The target is phosphoribosyl-AMP cyclohydrolase.

Target sequence: MEEFDVDLDFGGAGHTDDGDGLVAVIAQDADSRDVLMLAYATREAVARTATTGRAHYYSRSRDELWEKGATSGNTQSVDEIRVDCDGDALLYLVAQTGGACHTGHESCFHRTLDGDTVGDQVFDPDDAY

Starting nanobody, numbered sequentially along its chain: QVQLQESGGGLVQPGGSLRLSCAASGFTFSLANMRWYRQAPGEEREFVAFINRDGDQTNYADSVKGRFTISRDNGKNTLYLQMNSLKPEDTAVYFCVAARDLKIPSWGQGTQVTVSS

This is the structural model for those sequences.
Amino acid sequence: MEEFDVDLDFGGAGHTDDGDGLVAVIAQDADSRDVLMLAYATREAVARTATTGRAHYYSRSRDELWEKGATSGNTQSVDEIRVDCDGDALLYLVAQTGGACHTGHESCFHRTLDGDTVGDQVFDPDDAY
Amino acid sequence: QVQLQESGGGLVQPGGSLRLSCAASGFTFSLANMRWYRQAPGEEREFVAFINRDGDQTNYADSVKGRFTISRDNGKNTLYLQMNSLKPEDTAVYFCVAARDLKIPSWGQGTQVTVSS
């Protein structure tokens, strides 16, 4: 798999069932700077993201690599990937089409710990999913 | 060396139309997401429109939806902004912005659009 110019600590955020290392990935809207979601990526997912410009992640629940929005159309076009100081997390600066969350919200961080809803719902999830 | 050259600005009456162009060189245009931003006097730069590298995903600021259309011609290395139904509040310097892979975006010099009676 492709070698990067920066040392990444794949495994710092856990491993897949097959033992491949993971890093955490935060997606942030490049224009509004809203934090959209937290997900995980294998080396292959990061390499595909860098090559295609489209965000790729790894789903631990489905045990598979996936491209954000490939089915729903709520895609993330990646402007830049930044690496945290420990190398076990990445920041994808993205142009988000539609909403990042399956609930229809712009961000998956749309509930407070006290249970209030924040942020906007930008599509009806029943129409998209 | 990245170069972005905006053109097509000018003075127009409210309700009028203008088409902005941005000629790009010094990078592989077909691999870059592209944006238009604008800046009115005394204000911060404001997002206007986005188009991805393939041209199949676009986004607009709410203030311009339905009036502005972003497009690109990867064969001519050119980005466009069609501006219809112009309003005085659209008066600004318009900037072409290029984003590539993992590199910091490049900005053009800007073109002035003035909408006044």

All structures are computed, and each verdict on binding is a prediction from the modeled interface, not a measurement.

Round 1 makes the mutation R53Y in the nanobody's CDR2 loop, where Arg53 hydrogen-bonds to the backbone of target Thr52. Computed binding goes down, and the starting design remains the baseline. The variant has no reliable pose, but a rigid tyrosine may be unable to reach the backbone as flexible arginine does.

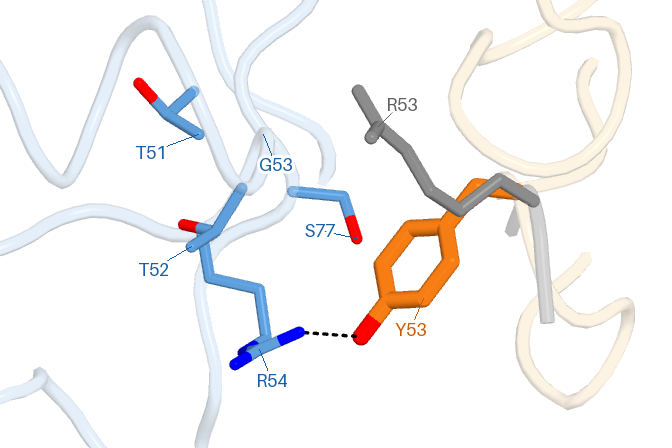
R53Y near target Thr51, Thr52 and Gly53, with the old side chain gray, the new one orange and target residues blue. Each close-up shows one of several predicted models, with close polar atoms joined by dashes; the discussion ignores those that don't recur across predictions.

Round 2 combines F50I and Q57H in CDR2. Phe50 rests against target Ala95, while Gln57 touches and hydrogen-bonds to target Thr97. The pair scores below the baseline. The model cannot place either new side chain with confidence, and the loss cannot be assigned to one mutation.

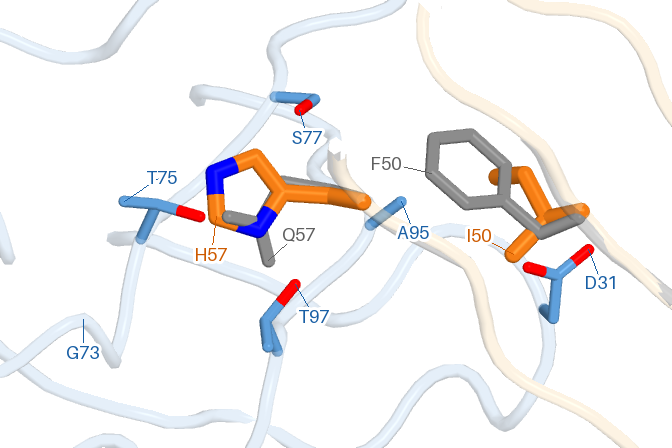
F50I and Q57H laid onto the baseline pose, near target Ser77, Ala95 and Thr97.

Round 3 pairs R35E with Q57S. Arg35, in CDR1, forms salt bridges with target Asp31 and Asp79, and Gln57 bonds to target Thr97. This variant comes out behind in the prediction, with an uncertain pose. A glutamate between aspartates would plausibly be repelled, although the serine may also contribute.

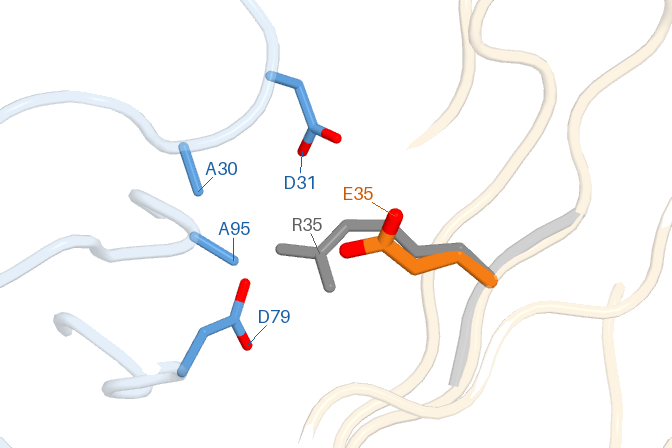
R35E laid onto the baseline pose, near target Asp31 and Asp79.

Round 4 tries Q57V and L102H, replacing the glutamine at target Thr97 and a CDR3 leucine that lies against target Glu80 and Ile81. Computed binding falls, and the new contacts are unresolved. Valine lacks a hydrogen-bonding side chain and histidine is more polar than leucine, so either could matter.

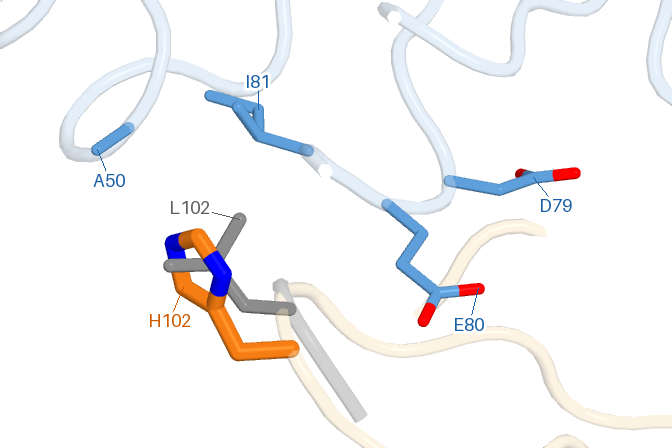
L102H laid onto the baseline pose, near target Glu80 and Ile81.

In round 5, F50Y adds a hydroxyl to the ring that meets target Ala95. The design scores below the baseline. No dependable pose emerges, but the site may lack room or a polar partner for the hydroxyl.

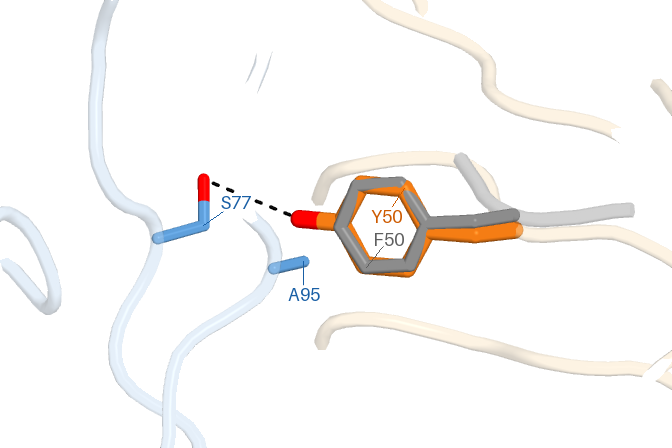
F50Y beside target Ser77 and Ala95.

Round 6 makes Q57I alone, exchanging the amide that bonds to target Thr97 for a branched hydrocarbon. Predicted binding goes down. Losing the hydrogen bond is a reasonable explanation, though the model is too uncertain to show it.

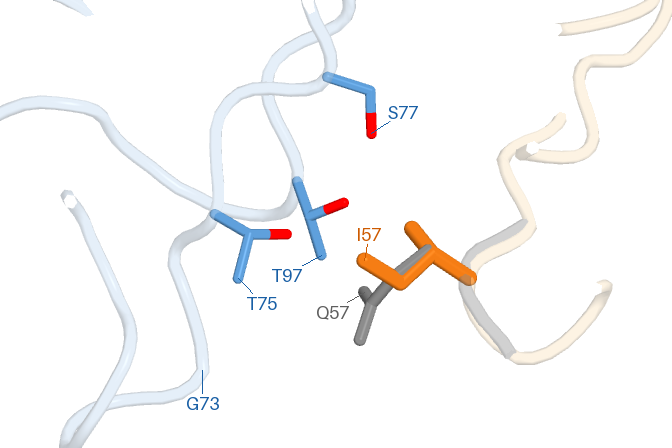
Q57I laid onto the baseline pose, near target Thr75, Ser77 and Thr97.

Round 7 brings R35K and R53T, changing the arginine that bridges target Asp31 and Asp79 and the one that reaches target Thr52. The variant trails in the prediction and has no settled pose. Lysine keeps the charge but lacks arginine's broad hydrogen-bonding head, and threonine is much shorter. Their effects cannot be separated here.

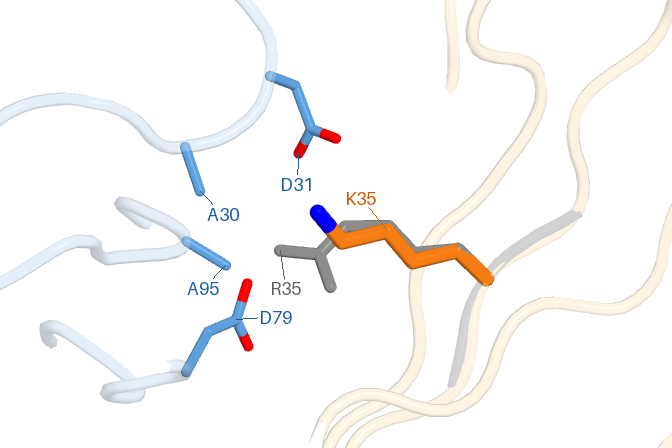
R35K laid onto the baseline pose, near target Asp31 and Asp79.

Round 8 introduces N33K in CDR1, where Asn33 hydrogen-bonds to target Asp79. Computed binding drops, and the lysine's position is unclear. A positive charge looks attractive near an aspartate, but this long side chain may crowd the binder's Arg35, which already pairs with that acid.

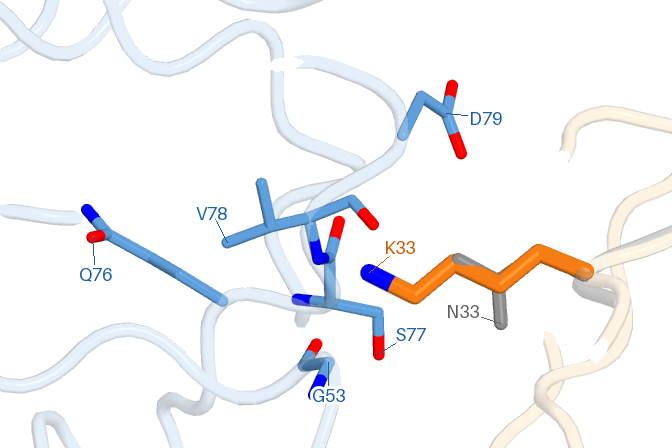
N33K laid onto the baseline pose, near target Ser77, Val78 and Asp79.

Round 9 tests N52L at a CDR2 asparagine that only grazes target Ser77. The mutant scores below the baseline. With so faint an original contact and no trustworthy new pose, the contacts do not explain the loss.

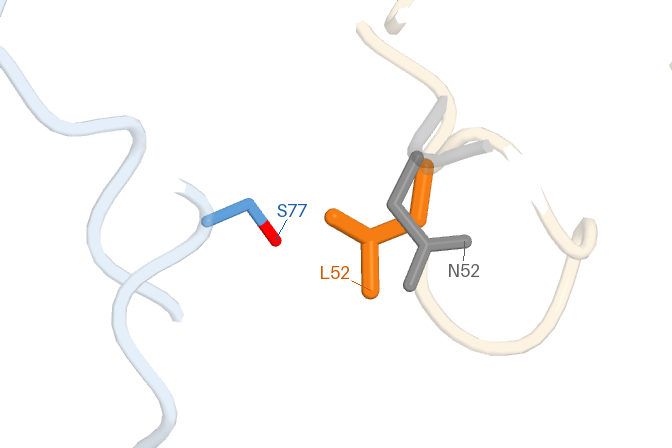
N52L laid onto the baseline pose, beside target Ser77.

Round 10 makes I104P in CDR3, where Ile104 has no consistent contact with the target. Computed binding goes up, and this variant becomes the baseline. Pro104 sits against target Glu80. Because proline restricts the backbone, it may also hold the loop in a suitable shape.

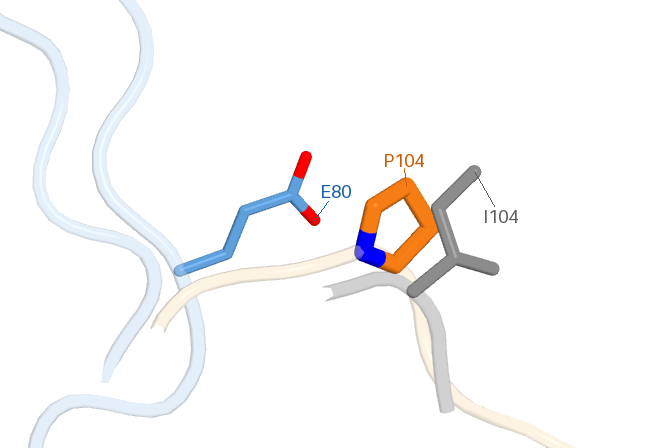
I104P beside target Glu80.

Round 11 changes the next binder residue with P105R. Pro105 makes only light contact with target Glu80. The design scores far below the new baseline, and its pose is unreliable. That light contact hardly accounts for so large a loss, which suggests that the proline's main role is to shape the loop.

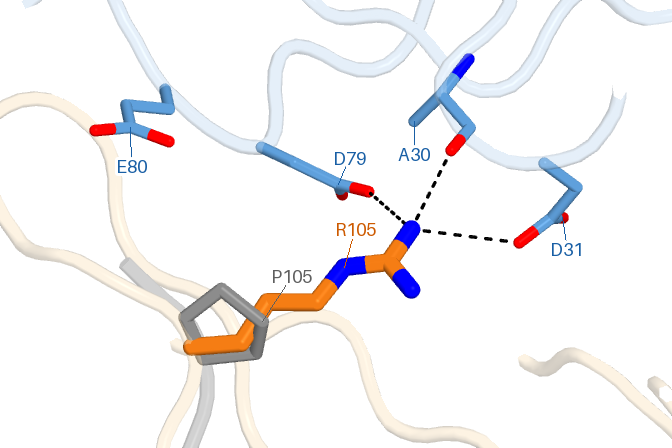
P105R near target Asp31, Asp79 and Glu80.

Round 12 repeats Q57I on the baseline carrying Pro104, where Gln57 hydrogen-bonds to target Thr75 and Thr97. Computed binding falls sharply. The new contacts cannot be read, but isoleucine's inability to bond with those threonines is a likely cost.

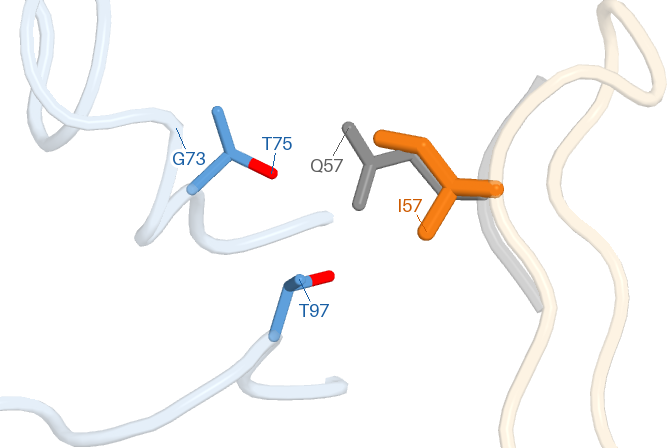
Q57I laid onto the baseline pose, near target Gly73, Thr75 and Thr97.

Round 13 revisits F50Y, with Phe50 still against target Ala95. It comes out far behind in the prediction, again without a clear pose. The loss in both backgrounds suggests that this small nonpolar patch suits a ring without a hydroxyl.

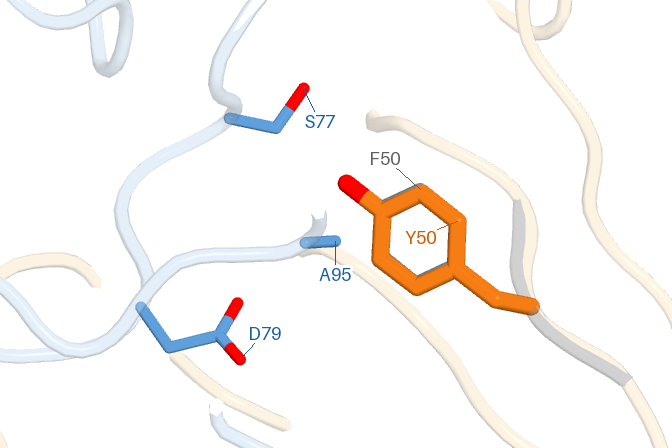
F50Y laid onto the baseline pose, near target Ser77, Asp79 and Ala95.

Round 14 takes L102H by itself. In this baseline Leu102 nestles against target Ala50, Glu80 and Ile81. Predicted binding goes down steeply. The histidine cannot be placed reliably, but its polar ring is probably a poor match for the alanine and isoleucine.

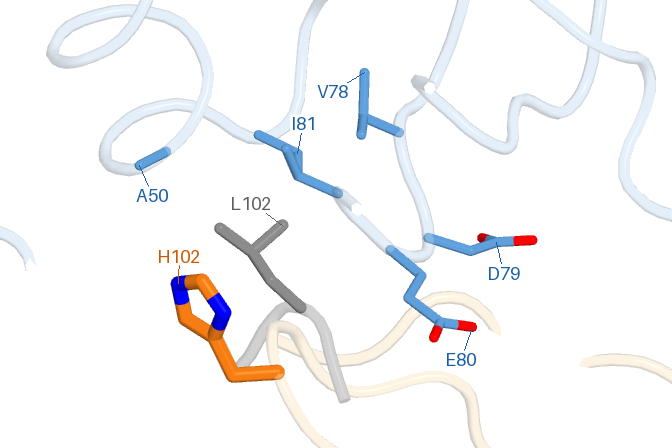
L102H laid onto the baseline pose, near target Ala50, Glu80 and Ile81.

Round 15 makes N59K in CDR2, where Asn59 hydrogen-bonds to the backbone of target Gln96. The variant scores above the baseline and replaces it, so Lys59 joins Pro104. The lysine keeps the backbone bond and adds a salt bridge to target Asp29. The gain probably comes from acquiring a charged partner while preserving the old interaction.

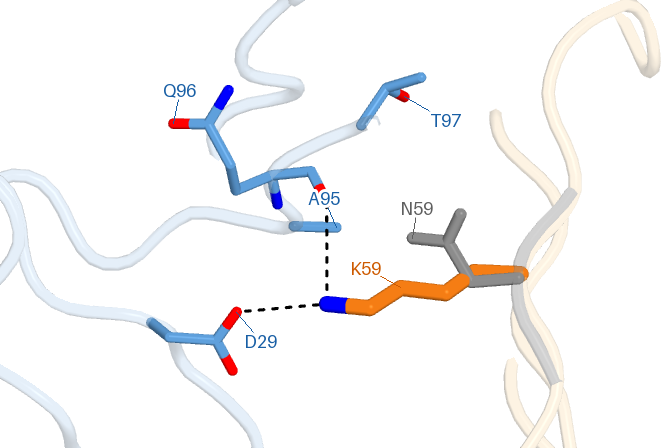
N59K near target Asp29 and Gln96.

Round 16 combines Q57I with D101P. Gln57 now hydrogen-bonds to target Ser77, while Asp101 in CDR3 has no lasting target contact. The pair comes out ahead in the prediction, and both mutations enter the baseline.

Ile57 merely brushes target Thr75, Ser77 and Thr97. Pro101 lies against target Ala50 and Ile81, and its backbone hydrogen-bonds to that of Ile81. Its neighbors adjust: binder Arg100 gains a backbone-to-backbone bond with target Asp79, while Leu102 loses its packing with target Ile81 and Pro104 its packing with target Glu80. Since Q57I alone lowers computed binding in earlier backgrounds, a better-seated CDR3 is the likelier source of the gain. D101P is not tested alone, however, so the credit stays with the pair.

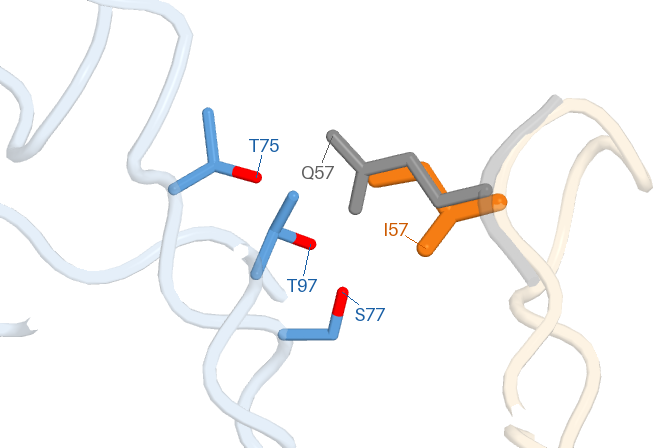
Q57I near target Thr75, Ser77 and Thr97.

Round 17 tries P101I, replacing the proline that meets target Ala50 and Ile81. Computed binding is about unchanged, and the baseline keeps Pro101. Ile101 retains those contacts, including the backbone bond, and also reaches target Thr49, Val78 and Asp79. Binder Arg100 loses its backbone bond to target Asp79, which may offset the wider packing.

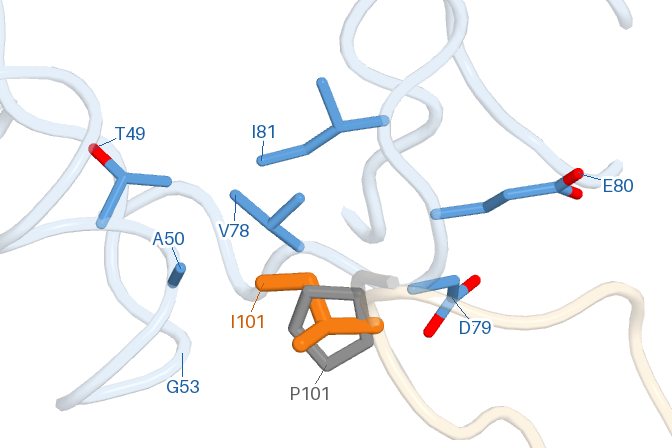
P101I among target Thr49, Ala50, Val78, Asp79 and Ile81.

Round 18 makes A99M at a CDR3 alanine that touches target Asp79. The variant scores about level with the baseline and is not kept. Met99 still touches that aspartate, but binder Arg100 loses its backbone bond to it. At target Asp31, packing by binder Arg35 and a hydrogen bond from binder Tyr37 also disappear. The contacts do not explain why these losses cost so little.

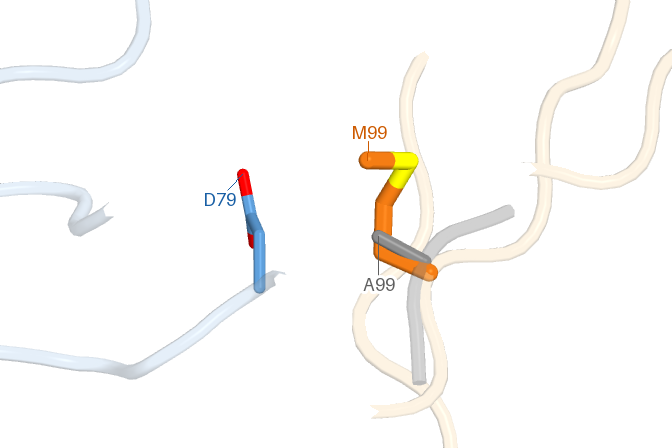
A99M beside target Asp79.

The best design is that of round 16, which carries Q57I, N59K, D101P and I104P. Its computed binding is far above that of the start, and its interface is modeled with confidence.

Final sequence: QVQLQESGGGLVQPGGSLRLSCAASGFTFSLANMRWYRQAPGEEREFVAFINRDGDITKYADSVKGRFTISRDNGKNTLYLQMNSLKPEDTAVYFCVAARPLKPPSWGQGTQVTVSS

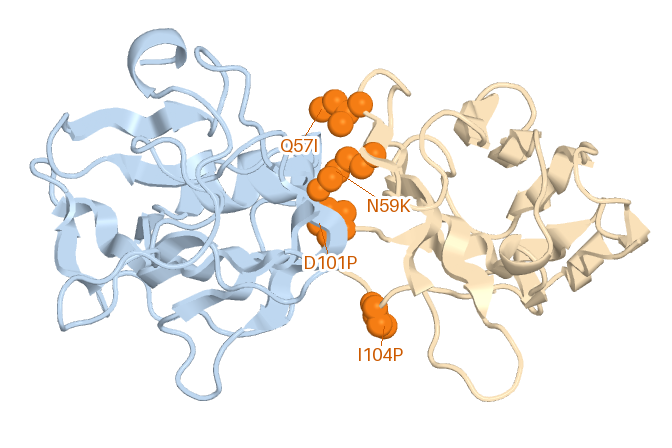
The final complex, with the target pale blue, the binder pale orange and side chains that differ from the start as orange spheres.

The predictions favor a binder that meets this target's aspartates with well-placed polar and positive groups. Binder Arg35 bridges target Asp31 and Asp79, with framework Tyr37 and Phe47 at the former and Asn33 at the latter. In CDR2, Lys59 pairs with target Asp29, Arg53 reaches the target backbone at Thr51 and Thr52, and Phe50 lays a nonpolar ring against target Ser77 and Ala95.

In CDR3, they favor prolines at 104 and 105, leucine at 102, and a nonpolar residue at 101, where proline and isoleucine serve about equally against target Ala50 and Ile81. Extra bulk at binder position 99 brings no predicted benefit, and isoleucine at 57 comes out ahead only in the design that also has Lys59 and Pro101. On the binder, the predictions discourage tyrosine at 50 or 53, leucine at 52, histidine at 102, and positive charge added at 33 or 105, even with target acids nearby.